A methionine lies amid aspartates and glutamates on one face of a bacterial ferredoxin, its flexible, oily side chain an oddity in such acidic company. This small iron–sulfur electron carrier is our target.

Target sequence: MKYRIKINKETCIADGVCYSMDPEHYLEDDEGKAEVPGGSMDGDFSIGEFDDDGYDEAKDACDACPVEAIEIEKL

The starting design is a helical minibinder of 84 residues: FMAKVVKSFRENLAGVTSKDEVVKTAEKVYDEHEAEIDKMMADVDKTIDDKAAADKAKRRLERYKIALAIHKITFQRLGIAALG

Predicted structure:
């Protein structure tokens, strides 16, 4: 399954939820904020695409964000 | 599950203006969802026959408990400000 993860690092409060729940699709940057491994930055957004079987785990972590800083979209 | 947890925190904190009430409300939401996770954890071996799949499910539930604890602390420390 192919999908895109988009993290608004300006909105992110560095609470550690996403990379604690799903370290394969989220990593901690130098400020403790969530970042997409292997992705790129577009302004304040860290954006990456995946084609794997890990969508459910990535979606769980996305849904867990208390400030809704993460978007996940099926491609 | 976690979308439900986040929604529950937001709904229970709506209209709350006291820091003491935020702390109590966050504790209540945490206790309710922690109990639900503990029940799901206890039921894993009954609902999943494959040991590898059961172990994976248990690890996922342990990660939910970590996320739940982080949410409780976040809302207790930051209050309504964490929601914008």
């Amino acid at each position: 399954m192919k999908y895109r993860i988009k993290i608004n690092k300006e909105t992110c409060i560095a609470d550690g939820v996403c990379y604690s729940m799903d370290p394969e699709h989220y990593l901690e940057d130098d400020e403790g904020k969530a970042e997409v491994p292997g992705g790129s930055m577009d302004g304040d957004f860290s954006i990456g695409e995946f084609d794997d079987d890990g969508y459910d785990e990535a979606k769980d972590a996305c849904d867990a964000c208390p400030v809704e800083a993460i978007e996940i979209e099926k491609l | 599950f976690m979308a439900k947890v986040v929604k529950s925190f937001r709904e229970n904190l709506a209209g709350v203006t006291s820091k003491d009430e935020v702390v109590k409300t966050a504790e209540k939401v945490y206790d309710e969802h922690e109990a639900e996770i503990d029940k799901m954890m206890a039921d894993v071996d009954k609902t999943i026959d494959d040991k590898a799949a059961a172990d994976k499910a248990k690890r996922r539930l342990e990660r939910y408990k970590i996320a739940l604890a982080i949410h409780k602390i976040t809302f207790q420390r930051l209050g309504i400000a964490a929601l914008g």

Nothing here is measured in a lab: the structures are predictions, and each effect is judged from the computed interface. Every trial edits the running best, initially the starting binder, which has no reliable predicted placement on the target.

Trial 1 combines Arg10Tyr in the binder's first helix with Arg63Phe and Ile66Val in its third, and predicted binding is reduced. Two positive charges give way to aromatic rings, plausibly a poor trade against an acidic target, but neither design docks clearly enough to tell.

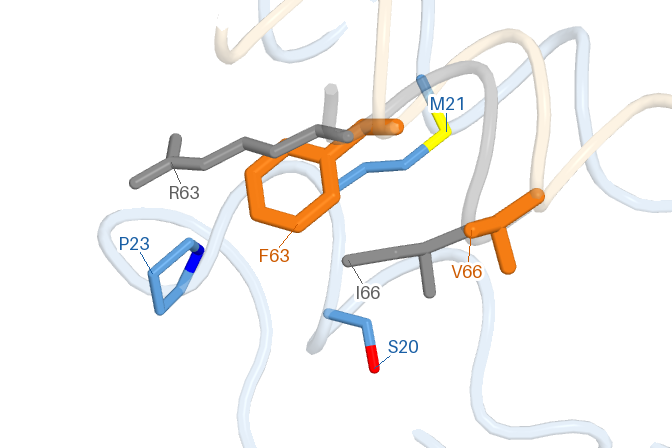
Arg63Phe and Ile66Val near target Ser20, Met21 and Pro23, with old side chains gray, new ones orange and target residues blue. The close-ups each come from a single predicted structure, whose polar contacts are dashed; the discussion ignores those that don't recur across predictions.

Trial 2 pairs Met2Tyr in the first helix with His71Asn in the third, and comes out ahead in the prediction. A defined complex appears. Tyr2 rests against the target's Met21, Asp60 and Ala64, with a backbone hydrogen bond to that aspartate, while Asn71 hydrogen-bonds to the backbone of target Ala64. Either edit could be responsible, and both are kept.

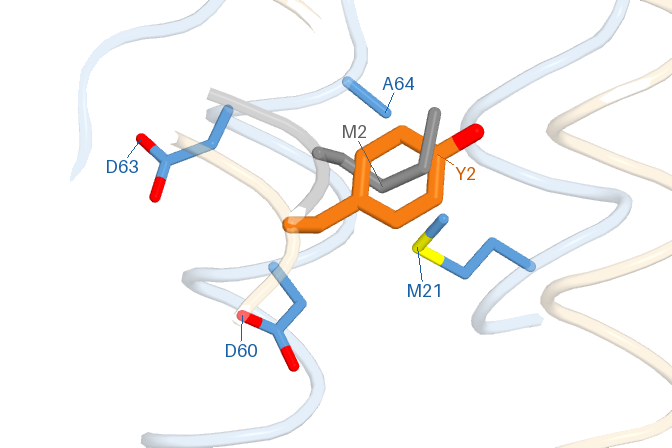
Met2Tyr beside target Met21, Asp60, Asp63 and Ala64.

Trial 3 makes Tyr2Met, Val16Ala in a loop and Lys65Arg in the third helix. Predicted binding is improved, and all three carry forward. The restored Met2 lies against target Asp63 and Ala64, while the other two make no lasting contact. Elsewhere, binder Leu78 reaches target Ile13, binder Arg60 lets go of target Glu57, and binder Arg10 stops packing against target Glu68. The complex survives without the tyrosine, hinting that Asn71 helps establish it.

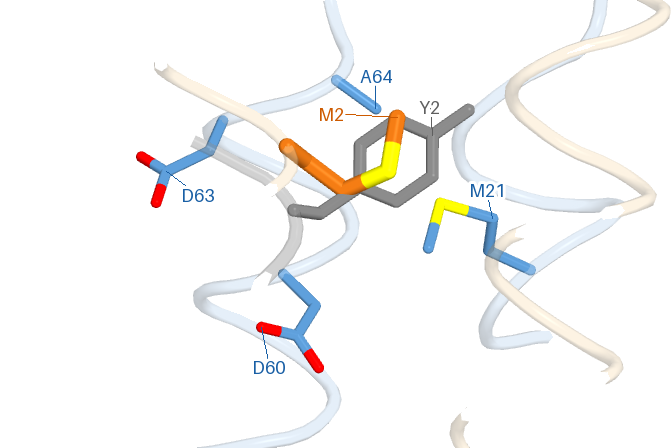
Tyr2Met beside target Met21, Asp60, Asp63 and Ala64.

With Val6Ala, Arg10Lys and Ile70Val in trial 4, predicted binding is much weaker. In the running best's first helix, Val6 touches target Ala64, and Arg10 both forms a salt bridge with target Glu68 and hydrogen-bonds to the backbone of target Pro66. In the third helix, Ile70 covers target Asp15 and Val17. The variant has no dependable placement. Each swap looks conservative, but each shortens a contacting side chain, and lysine lacks arginine's forked hydrogen-bonding tip.

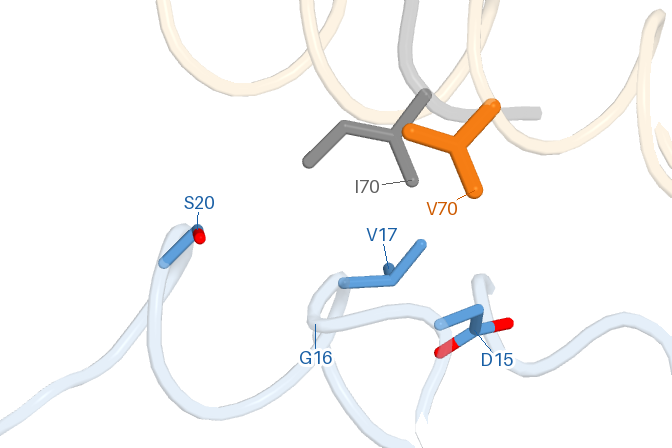
Ile70Val with target Asp15, Gly16, Val17 and Ser20.

Trial 5, Ala26Val in the second helix and Asp49Lys in a loop, is expected to help, and both edits stay. Neither position holds a contact with the target before or after. Better internal packing or a more positive overall charge might contribute, but the interface offers no explanation.

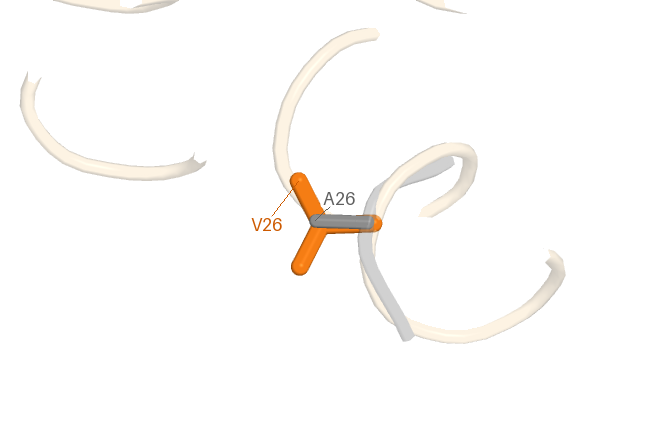
Ala26Val, with no target residue close enough to draw.

Trial 6 puts Lys56Phe, Tyr64His and Ala67Lys into the third helix, and predicted binding is sharply reduced. Beforehand, Lys56 only grazes target Glu57, Tyr64 leans on target Asp60, and Ala67 sits against target Met21. Afterward, no clear complex forms. A long, charged lysine may not fit where alanine meets the methionine, although the edits cannot be separated.

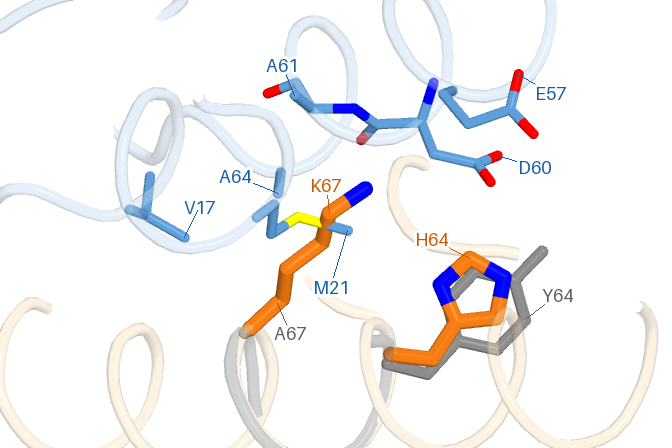
Ala67Lys and Tyr64His overlaid on the earlier design's pose, near target Val17, Met21, Glu57 and Asp60.

Trial 7 brings Glu21Gln in the second helix, Ile48Glu in a loop and Gly84Gln at the chain's end. Predicted binding is stronger, making this the running best. None of these residues, old or new, steadily touches the target, so contacts leave the gain unexplained.

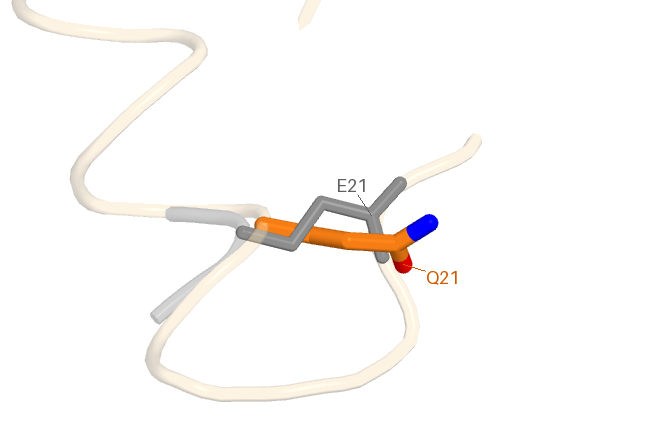
Binder edit Glu21Gln, with no target residue within drawing range.

Trial 8 tries Met2Glu, Tyr64Arg and Phe75Tyr, and comes out far behind in the prediction. Glu2 presses against target Met21, Asp60, Asp63 and Ala64, setting a negative charge beside two others, which probably repel it. Arg64 loses the tyrosine's contact with target Asp60. Farther along the third helix, Tyr75 meets target Pro66 as phenylalanine does.

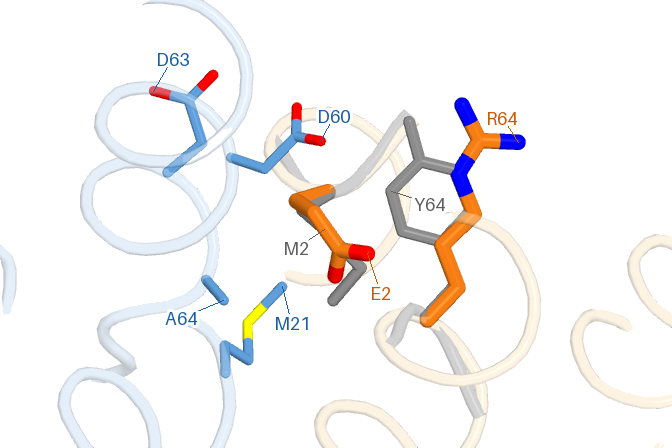
Met2Glu and Tyr64Arg with target Met21, Asp60, Asp63 and Ala64.

In trial 9, Asp31Asn in the second helix joins Asp55Arg and Thr74Ser in the third, and the set is expected to hurt badly. Of the original residues, only Thr74 engages the target, hydrogen-bonding to its Asp15 and nestling against its Asp15 and Pro66. The variant cannot be placed with confidence. Serine retains a hydroxyl, so the cause is unclear, but added positive charge is evidently no guarantee.

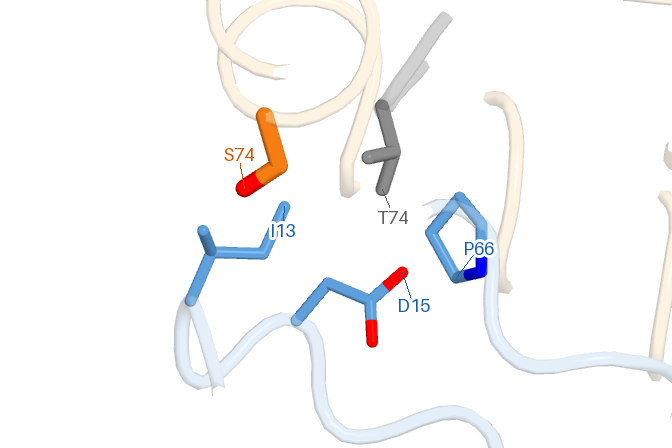
Thr74Ser overlaid on the earlier design's pose, beside target Ile13, Asp15 and Pro66.

Trial 10 combines Val6Ala, Arg10Tyr and Arg63Asn, and predicted binding is greatly reduced. Ala6 leaves target Ala64 and merely brushes target Asp63. Tyr10 keeps the hydrogen bond to target Pro66 but loses the salt bridge to target Glu68. Binder Arg63 lies across target Met21 and pairs with target Glu57, whereas Asn63 only bonds to the methionine's backbone. Binder Leu78 also slips off target Ile13. Neutral hydrogen bonds seem a poor substitute for the lost charge pairs and packing.

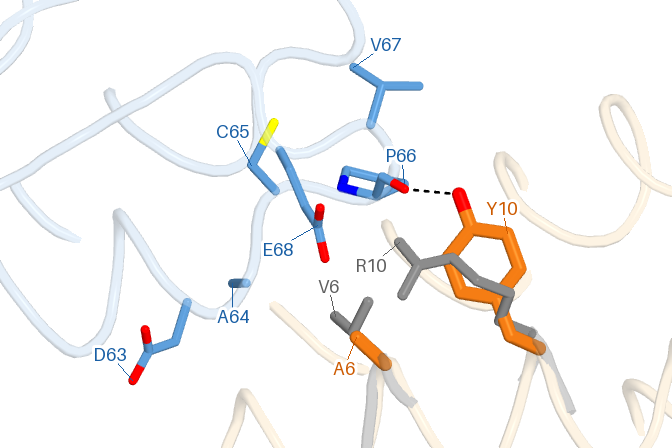
Arg10Tyr and Val6Ala along the target stretch from Asp63 to Glu68.

Ala3Ser, Val6Ala and Arg10Leu, all in the first helix, make up trial 11, where predicted binding is weaker. Ser3 preserves alanine's contact with target Asp63, but Ala6 again falls short of target Ala64. Leu10, with neither charge nor a hydrogen-bonding side chain, loses hold of the target altogether. Those two losses are the likelier causes.

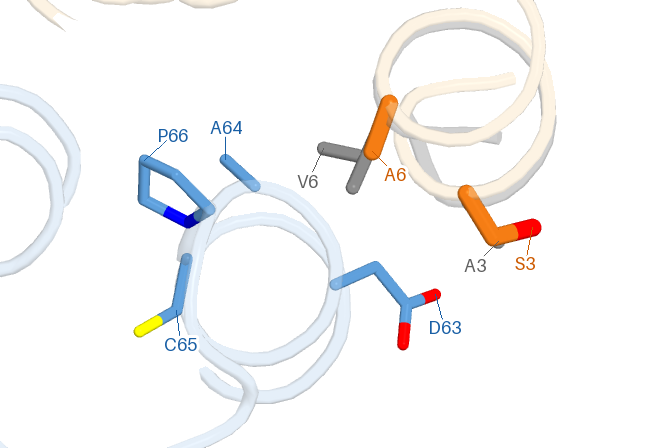
Val6Ala and Ala3Ser near target Asp63, Ala64, Cys65 and Pro66.

Trial 12 makes Arg10Leu, Lys56Arg and Tyr64Arg, and comes out behind in the prediction. Arg64 now forms a salt bridge with target Asp60, while Arg56, like the lysine, hardly reaches target Glu57. The new charge pair apparently cannot repay the loss of the tyrosine's packing and Arg10's hold on the target loop.

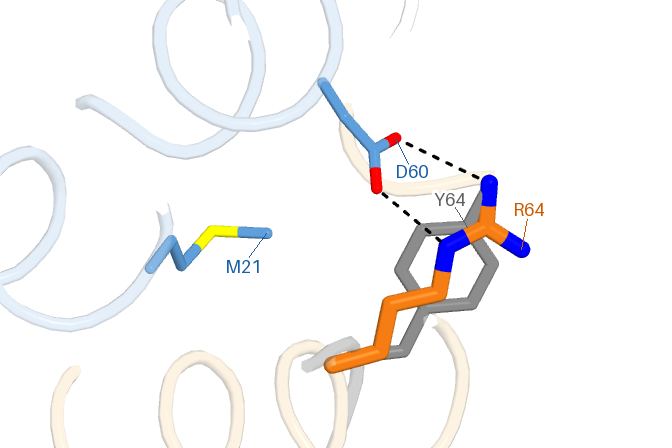
Tyr64Arg beside target Met21 and Asp60.

For trial 13, the edits are Met2Pro, Arg63Gln and Leu78Lys, and predicted binding is reduced. Pro2 contacts target Asp60, Asp63 and Ala64. Gln63 stays on target Met21 but has no charge to pair with target Glu57. Late in the third helix, Lys78 trades leucine's nonpolar contact with target Ile13 for a glancing one with target Val67. Binder Tyr64 gains a hydrogen bond to target Asp60 and binder Ile66 meets target Ser20, seemingly too little compensation.

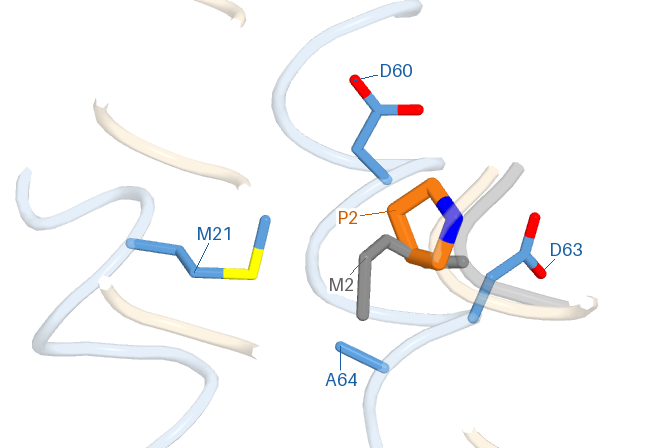
Met2Pro with target Met21, Asp60, Asp63 and Ala64.

Trial 14 introduces Ala3Ser, Arg63Pro and Ile70Ser, and predicted binding is far weaker. Ser3 still touches target Asp63. Pro63 stays against target Met21 but drops the salt bridge, and proline may distort the helix. Ser70 bonds to the backbone of target Asp15 but abandons the nonpolar target Val17. Binder Thr74 and Leu78 lose target Asp15 and Ile13 respectively, suggesting that this end loosens despite new polar contacts from binder Arg60 and Tyr64.

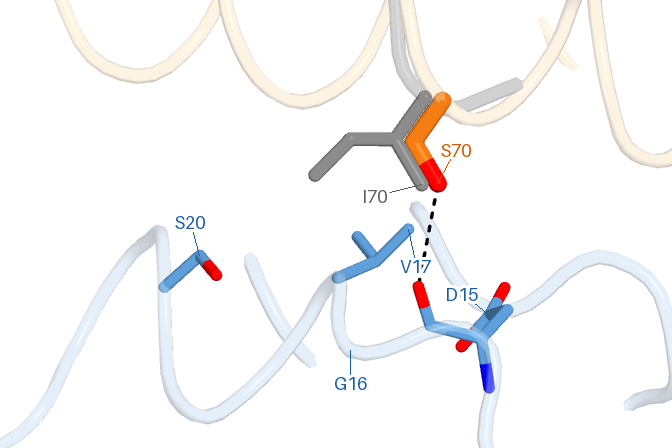
Ile70Ser with target Asp15, Gly16, Val17 and Ser20.

Trial 15 joins Lys19Arg and Tyr30His in the second helix with Thr74Ser. Predicted binding is improved, and all three are kept. The first two make no stable target contact. Ser74 reproduces threonine's contacts with target Asp15 and Pro66, while binder Leu78 shifts from target Ile13 to target Val67. Serine is therefore tolerated in this setting, despite trial 9, though no single edit can claim the gain.

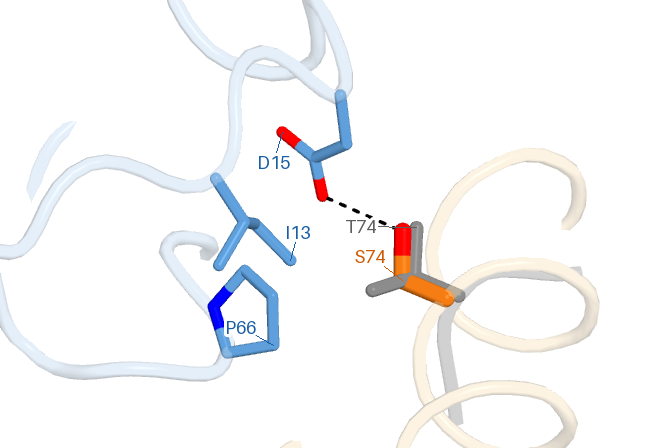
Thr74Ser beside target Ile13, Asp15 and Pro66.

Trial 16, with Ala3Ile, Arg10Leu and Tyr64Lys, is expected to hurt considerably. Ile3 remains on target Asp63, Lys64 swaps ring packing for a salt bridge to target Asp60, and Leu10 again disengages. Binder Ser74 and Leu78 also come away from target Pro66 and Val67. As in trial 12, a new charge pair seems unable to offset the losses.

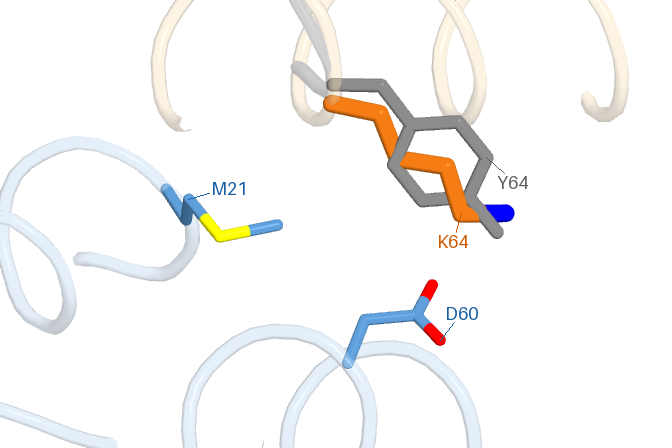
Tyr64Lys beside target Met21 and Asp60.

The overall best is the design from trial 15, with far stronger predicted binding than the start and a confidently modelled interface. It carries His71Asn and Thr74Ser at the interface, plus Val16Ala, Lys19Arg, Glu21Gln, Ala26Val, Tyr30His, Ile48Glu, Asp49Lys, Lys65Arg and Gly84Gln.

Final sequence: FMAKVVKSFRENLAGATSRDQVVKTVEKVHDEHEAEIDKMMADVDKTEKDKAAADKAKRRLERYRIALAINKISFQRLGIAALQ

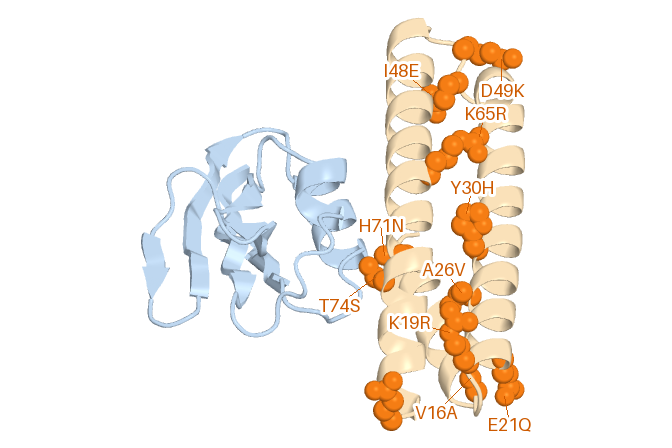
The final complex, with the target pale blue, the binder pale orange and side chains that differ from the start as orange spheres.

The predictions favor a binder whose first and third helices combine nonpolar packing with well-placed arginines, though grouped edits make each preference an inference. In the first helix, that means uncharged Met2, Ala3 and Val6 over target Asp63 and Ala64, and Arg10 reaching both target Glu68 and the backbone of target Pro66.

In the third helix, they favor a small Ala67 and a long Arg63 around target Met21, with that arginine paired to target Glu57. Aromatic Tyr64 and charged Arg60 share target Asp60. Asn71 supplies an amide for the backbone of target Ala64, and position 74 a small hydroxyl side chain for target Asp15. Hydrophobic Ile70, Phe75 and Leu78 cover the target's Val17, Pro66 and Val67.

The predictions disfavor edit sets that replace binder Arg10, Arg63 or Tyr64, shrink Val6 or Ile70, put an acid at position 2 or lysine at 67 or 78, or place proline mid-helix. Even on this acidic target, extra positive charge is not expected to make up for lost packing.